Substitutions in a minibinder against TfoX

The target was the DNA transformation protein TfoX from Haemophilus influenzae.

Target sequence: MNIKDEHIDSVCSLLDQLVGNVSFKNLFTGYGLFHKEETMFAIWQNKKLYLRGEGVLAIQLTKLGCEPFTTNELNKRFVLSQYYALSDQILRSNRLCRKLIILSIKQILEQKLECTLRKLNRLKDLPNLTIKHERALIKVGITNVAMLREIGAENALVELKKSGSGATLDFYWKLVCALQNKNSQMLSQAEKERLLKKLNEVWRKNGLKGYRKLDDE

Starting binder sequence: GDEEALARLTDQQKEAAFALAVAVEEGDEEEIELIRDADPEEAEDFRSAGGGITRSQFRAFIRYLREEAKLDDELVDDLEEALLNVLPLEDDQ

Predicted starting complex, target first:
């Protein structure tokens, strides 16, 4: 497939003049732009340059009028929401553009280090838990196994309920059993009844309605 | 060939394919796991983005990721397996 944009060499050269050691790689209908052949900090597609940014940097990019790469018009399935379109005005400002790129590269490197450290204590590696459970827990600030053990399954479910992140009894069984290193499908009816009482006590303390029955009957 | 098969992808399919290529390049194992673990509703979301892709188009895309984009073979294999579980491939004509 010939997807090479005639402007990619110019874009790469521009960015290389700003930060040095910039290269690009074909990624199907667009290009990835790399620093030191290692860190992809930008993408180029459809004559637009998008800079990777999260957290504080994403807020700064939004205040500058940069909009995220949106596939939301196409149903959000493969969202590149962490990439923000840089305007021509920004691209002409060498000082600002260089600063944003450096901040992006620094953020990516810091996030890779954090991800590596987190892999030693990943929630999804516990029994019964998946990446979806991990992402829901991270959204409420529970980022590793040690934190989950400290908070406990009941309080974790309270935080999930408060956030609207799908605080189901199934998730509760999986959290309890994950901390006990056992399969949640092996919980007896009697164990579930005891756990439900415990969960409901914690939920009432937080002003939440408890679960009435196992399996929502 | 592969170039013609990939050129016939819809704009929606091309954008999804680009997003997947970016995810694989970033080493985003979590995106691949989300596809692998999709429930029926989530699988429909992925199918809507890639709907109507033929077997030859799918194989051409996977070969592109492996051979042209030279993405990590293990991640491409994982992505291929995950996508086969959620995408109904159409027959070639």
């Amino acid at each position: 497939m010939n997807i090479k944009d005639e402007h990619i060499d110019s874009v790469c050269s521009l960015l290389d003049q700003l930060v040095g050691n910039v290269s690009f790689k074909n990624l199907f209908t667009g290009y990835g732009l790399f620093h030191k052949e290692e860190t992809m900090f930008a993408i180029w597609q459809n004559k637009k340059l998008y800079l990777r940014g999260e957290g504080v940097l994403a807020i700064q990019l939004t205040k500058l009028g940069c909009e995220p790469f949106t596939t939301n018009e196409l149903n959000k399935r493969f969202v590149l929401s962490q990439y923000y379109a840089l305007s021509d005005q920004i691209l002409r400002s060498n000082r600002l553009c260089r600063k944003l790129i450096i901040l992006s590269i620094k953020q990516i490197l810091e996030q890779k280090l954090e991800c590596t450290l987190r892999k030693l204590n990943r929630l999804k590696d516990l029994p019964n838990l998946t990446i979806k459970h991990e992402r829901a827990l991270i959204k409420v600030g529970i980022t590793n196994v040690a934190m989950l053990r400290e908070i406990g399954a009941e309080n974790a479910l309270v935080e999930l309920k408060k956030s609207g992140s799908g605080a189901t009894l199934d998730f509760y069984w999986k959290l309890v059993c994950a901390l006990q290193n056992k399969n949640s499908q092996m919980l007896s009816q009697a164990e579930k009844e005891r756990l439900l009482k415990k969960l409901n006590e914690v939920w009432r303390k937080n002003g939440l309605k408890g679960y009435r029955k196992l399996d929502d009957e | 060939g592969d170039e013609e098969a990939l050129a016939r992808l819809t704009d929606q399919q091309k954008e999804a394919a680009f997003a997947l290529a970016v995810a694989v390049e970033e080493g985003d194992e979590e995106e691949i796991e989300l596809i692998r673990d999709a429930d029926p509703e989530e699988a429909e979301d992925f199918r809507s983005a890639g709907g109507g892709i033929t077997r030859s188009q799918f194989r051409a895309f996977i070969r592109y990721l492996r051979e042209e984009a030279k993405l990590d073979d293990e991640l491409v294999d994982d992505l291929e397996e995950a996508l086969l579980n959620v995408l109904p491939l159409e027959d070639d004509q």

All structures and binding outcomes described here were predicted by computation, and none came from an assay.

In the Y64F variant, predicted binding was stronger than in the starting sequence. Binder Y64, in helix 5, had rested against target F28 and hydrogen-bonded to its backbone. Phenylalanine gave up that bond but lay against target N26, L27 and F28, suggesting that a broad nonpolar fit mattered more here than the hydroxyl. This variant became the parent sequence, the basis for further substitutions.

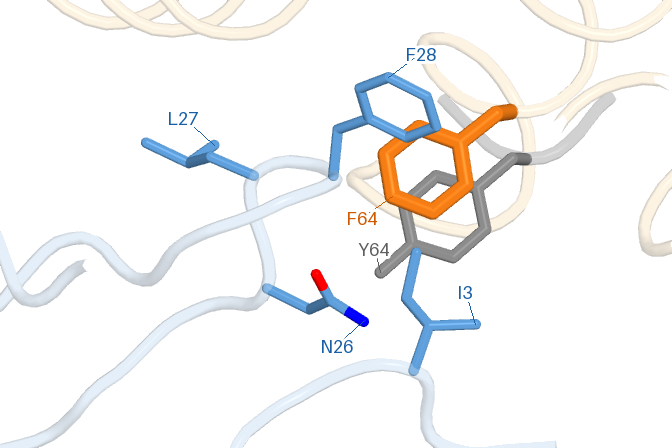
Y64F is shown with the old side chain in gray, the new one in orange and target I3, N26, L27 and F28 in blue. Here and below, any dashes link polar atoms that lie close in one sampled model; some don't hold up in repeat predictions, and the text doesn't count them.

A21L/F64L yielded a binder predicted to grip the target less firmly than the parent sequence. In helix 2, binder L21 touched target L27, as alanine had. Binder L64 kept target F28 and reached I3, but lost N26 and L27. Removing the aromatic ring may have cost useful packing, although neither substitution was tested alone.

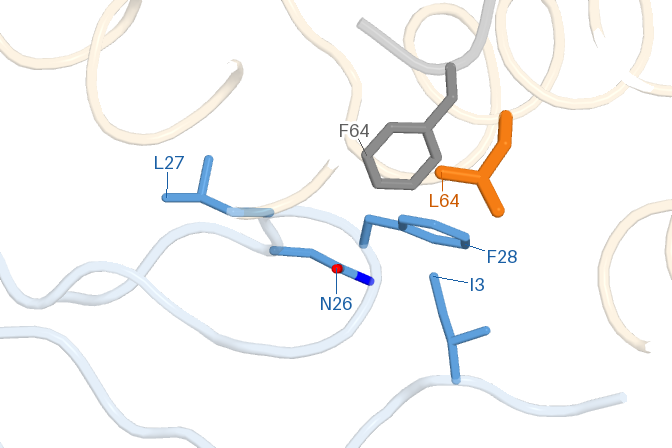
F64L is shown beside target I3, N26, L27 and F28.

Of the parent sequence and the F46V variant, the better predicted binder was probably the parent, which was retained. Binder F46, in helix 4, had leaned on target R77 and F78, whereas valine only grazed R77. The smaller side chain seemed to leave this target loop less well covered.

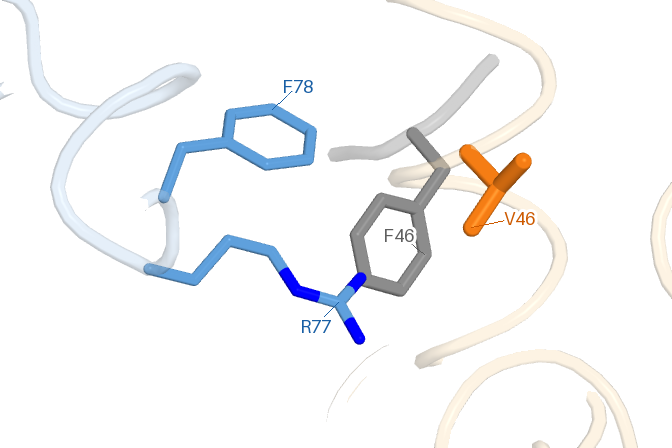
F46V is shown beside target R77 and F78.

In the L6I/K14M/A69Y variant, modelled binding was far weaker than in the parent sequence. Binder L6 in helix 1 had contacted target F28, binder K14 in helix 2 had contacted target F28 and T29, and the backbone of binder A69 in helix 5 had hydrogen-bonded to target K25. The variant could not be placed reliably on the target, so its contacts could not explain the loss.

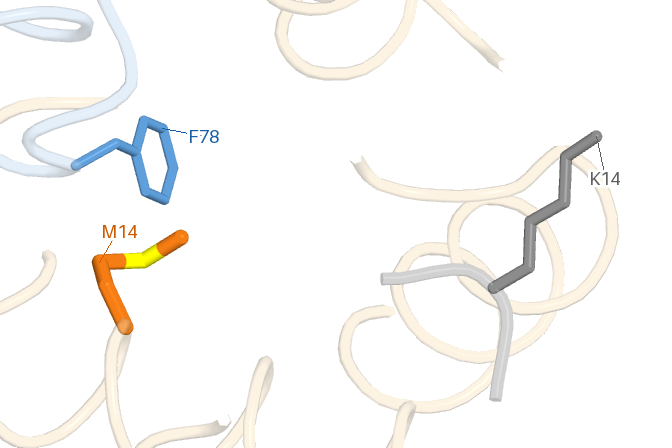
K14M is shown with target F78, with the old binder laid onto the new pose.

L34E gave a binder expected to hold the target about as firmly as the parent sequence. This helix 3 position exchanged contact with target I131 for contact with R135, without forming a salt bridge. The trade appeared roughly even, and the parent was unchanged.

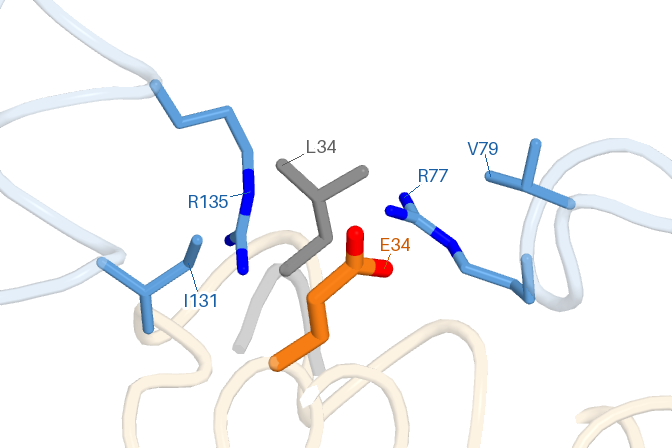
L34E is shown with target R77, V79, I131 and R135.

Between the parent sequence and F18Y/E25W/F46Y, the predictions favored the parent. In helix 2, binder Y18 gained a hydrogen bond to the backbone of target Y31 and exchanged target F69 for L80. Binder W25, in the same helix, lay against target K25 but could not replace glutamate's salt bridge to it. Binder Y46 kept target R77 and F78. Placing hydroxyls among nonpolar groups may have been costly, but the three effects could not be separated.

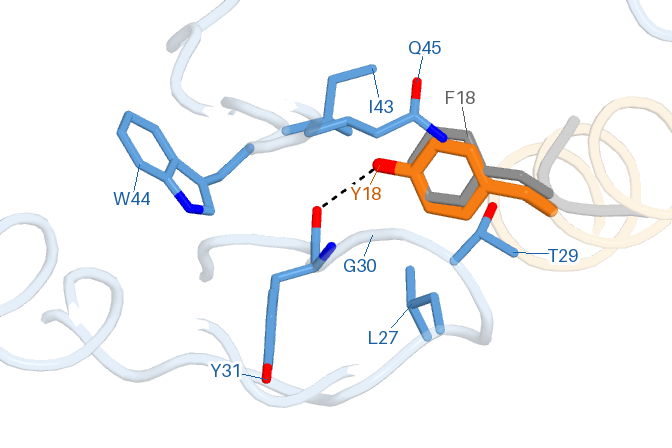
F18Y is shown among target L27, G30, Y31, I43 and Q45.

In the E15M variant, computed binding was about as strong as in the parent sequence. Binder E15, in helix 2, had hydrogen-bonded to target N75, while methionine settled against target Q45, F69 and T71. The added packing plausibly offset the lost polar contact, and the substitution was not kept.

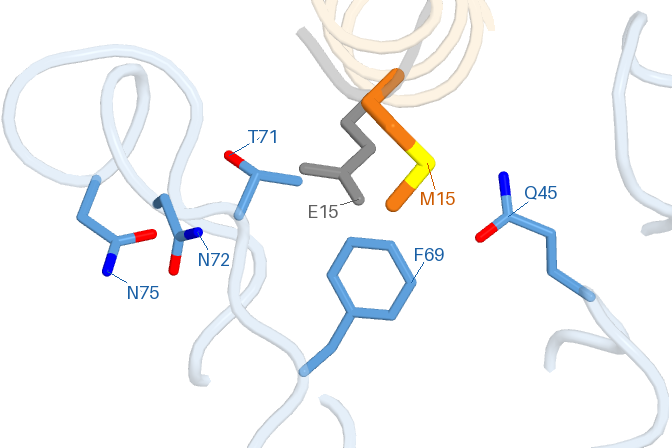
E15M is shown with target Q45, F69, T71 and N75.

D45E produced a binder with much the same predicted grip as the parent sequence. Binder D45, in helix 4, had no lasting partner in the parent. The longer glutamate reached target L74 and formed a salt bridge with target R77. Exposed charge pairs often add little because water competes for them, which may have applied here. Aspartate stayed.

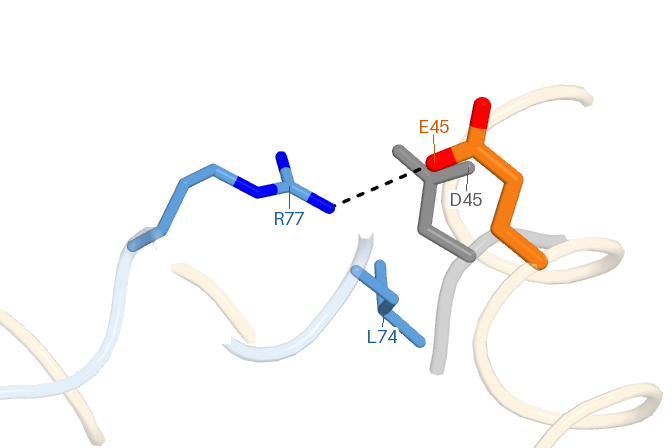
D45E is shown beside target L74 and R77.

Of the parent sequence and A21S/L84E, the parent was by far the better predicted binder. Binder S21 still touched target L27, and binder position 84, in helix 6, had no steady partner before or after. These contacts did not explain the drop. Serine may have suited its nonpolar neighbor poorly, or glutamate may have disturbed the binder's own fold.

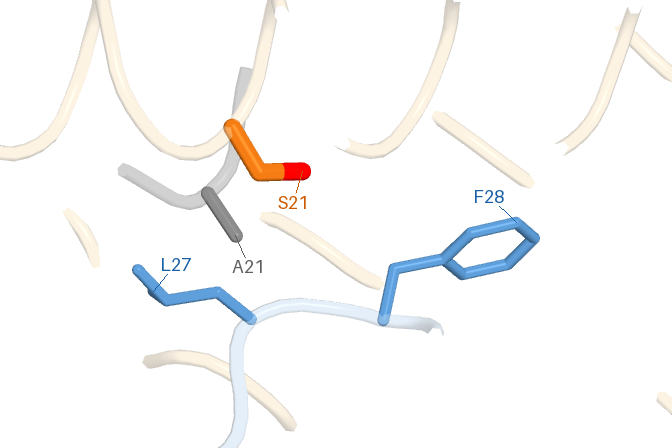
A21S is shown beside target L27 and F28.

In the D11P/L34E/S48E variant, predicted binding was slightly stronger than in the parent sequence. Binder positions 11 in helix 2 and 48 in helix 4 made no persistent target contact in either form, while binder E34 left target I131 and only brushed R77. The contacts offered no clear explanation. Since L34E alone had changed little, the other substitutions may have contributed, perhaps with proline steadying the start of its helix. All three were carried forward.

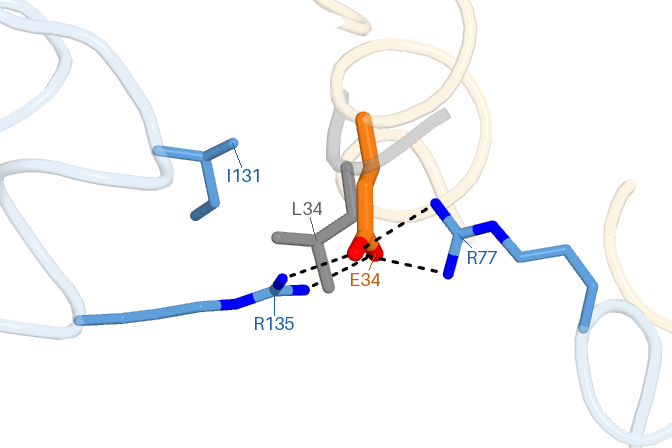
L34E is shown with target R77, I131 and R135.

E33D/E68D yielded a binder modelled to grip about as firmly as the updated parent sequence. Shortening binder E33, in helix 3, removed its salt bridge with target K124, while binder position 68, in helix 5, lacked a stable partner either way. That bridge therefore seemed dispensable. Neither substitution was adopted.

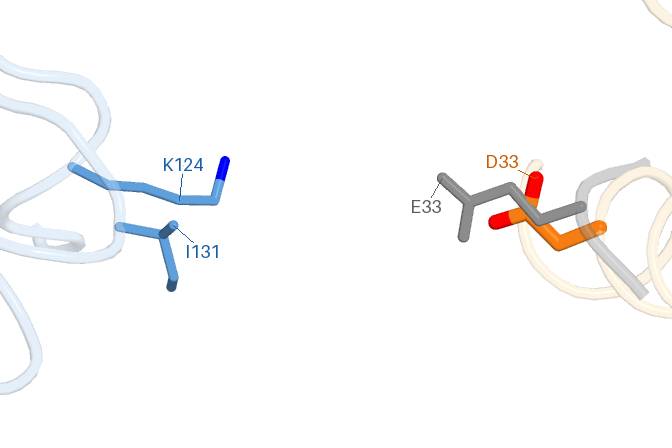
E33D is shown with target K124 and I131.

Between the parent sequence and F46V/G50F, the better predicted binder was the variant, which became the new parent. Binder V46 touched target F78 but no longer R77. One turn along helix 4, binder F50 also met target F78, where glycine had made no steady contact. Because F46V alone had probably hurt an earlier parent, the gain likely came from the new ring, either by itself or because valine made room for it.

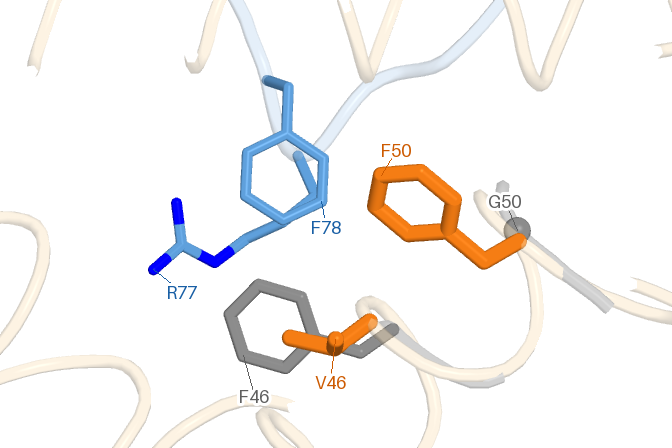
F46V and G50F are shown beside target R77 and F78.

In the A16L/F18H/E30Y variant, computed binding was far weaker than in the parent sequence. Binder L16, in helix 2, kept alanine's contact with target F78. In helix 3, binder Y30 gained a hydrogen bond to target R118 and contacts with target I131, E134, R135 and I138, where glutamate had lacked a regular partner. Binder H18 hydrogen-bonded to the backbone of target L27 and still touched L27 and G30, but lost T29, I43, Q45, F69 and L80. The smaller, more polar ring in this largely nonpolar pocket was the likeliest cause, although it was not isolated.

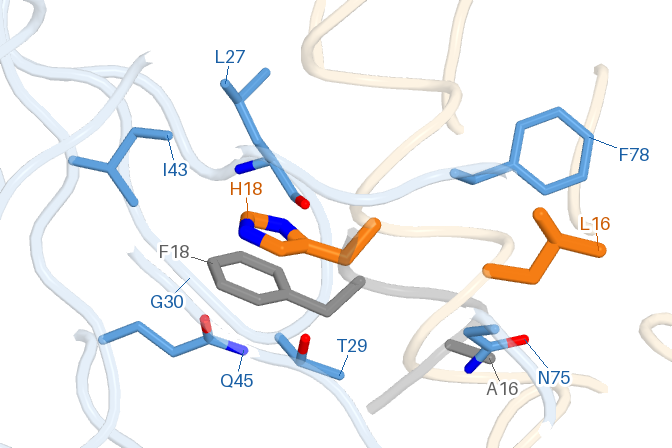
F18H and A16L are shown with target L27, G30, I43, Q45 and F78.

L6R/E25A/E31I gave a binder expected to hold on about as firmly as the parent sequence, and it was not adopted. Binder R6 touched target F28, as leucine had. Binder A25 lost the salt bridge to target K25 and contact with target F34, but kept M40 and met L27. In helix 3, binder I31 traded a salt bridge with target R77 for packing against F78. Nonpolar contact may have compensated for the lost charge pairs.

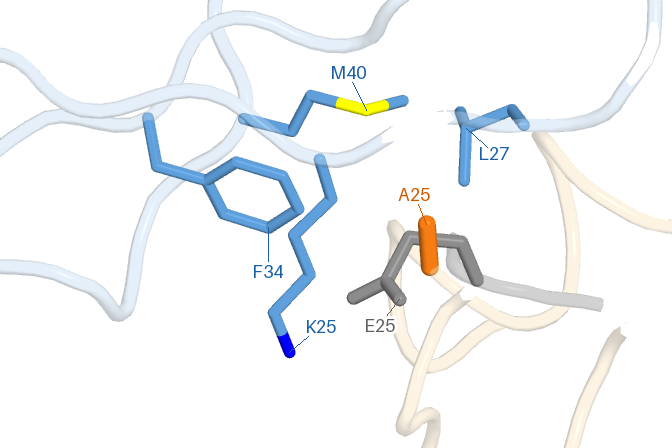
E25A is shown with target K25, L27, F34 and M40.

The best design overall carried D11P/L34E/F46V/S48E/G50F/Y64F and was predicted to bind far better than the starting sequence, with a confidently modelled interface.

Final binder sequence: GDEEALARLTPQQKEAAFALAVAVEEGDEEEIEEIRDADPEEAEDVREAFGGITRSQFRAFIRFLREEAKLDDELVDDLEEALLNVLPLEDDQ

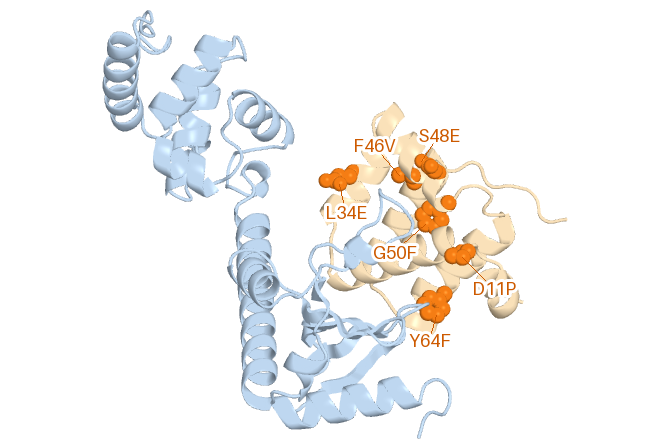
The whole final complex is shown with the target in pale blue, the binder in pale orange and side chains that differ from the start as orange spheres.

Taken together, the predictions favored a binder that covered the target's nonpolar patches with well-fitted nonpolar side chains. Helix 2 carried much of the interface, with binder F18 among target L27, I43, F69 and L80, and small alanines at binder positions 16, 17, 19 and 21. Phenylalanine was preferred at binder position 64, against target N26 to F28, as was the binder pair V46 and F50 against target F78.

Around these patches, binder glutamates met the target's positive charges, including binder E26 with target R52, a pairing that was never varied. Variants that added or removed salt bridges at binder positions 25, 31, 33 and 45 could leave predicted binding about level, so charge pairs appeared less decisive than packing. The predictions argued against shrinking binder F46 without a replacement ring nearby. With less certainty, because the substitutions came in groups, they also disfavored polar rings at binder position 18, leucine at 64, replacing alanine at 21, a charge at 84 and the L6I/K14M/A69Y combination.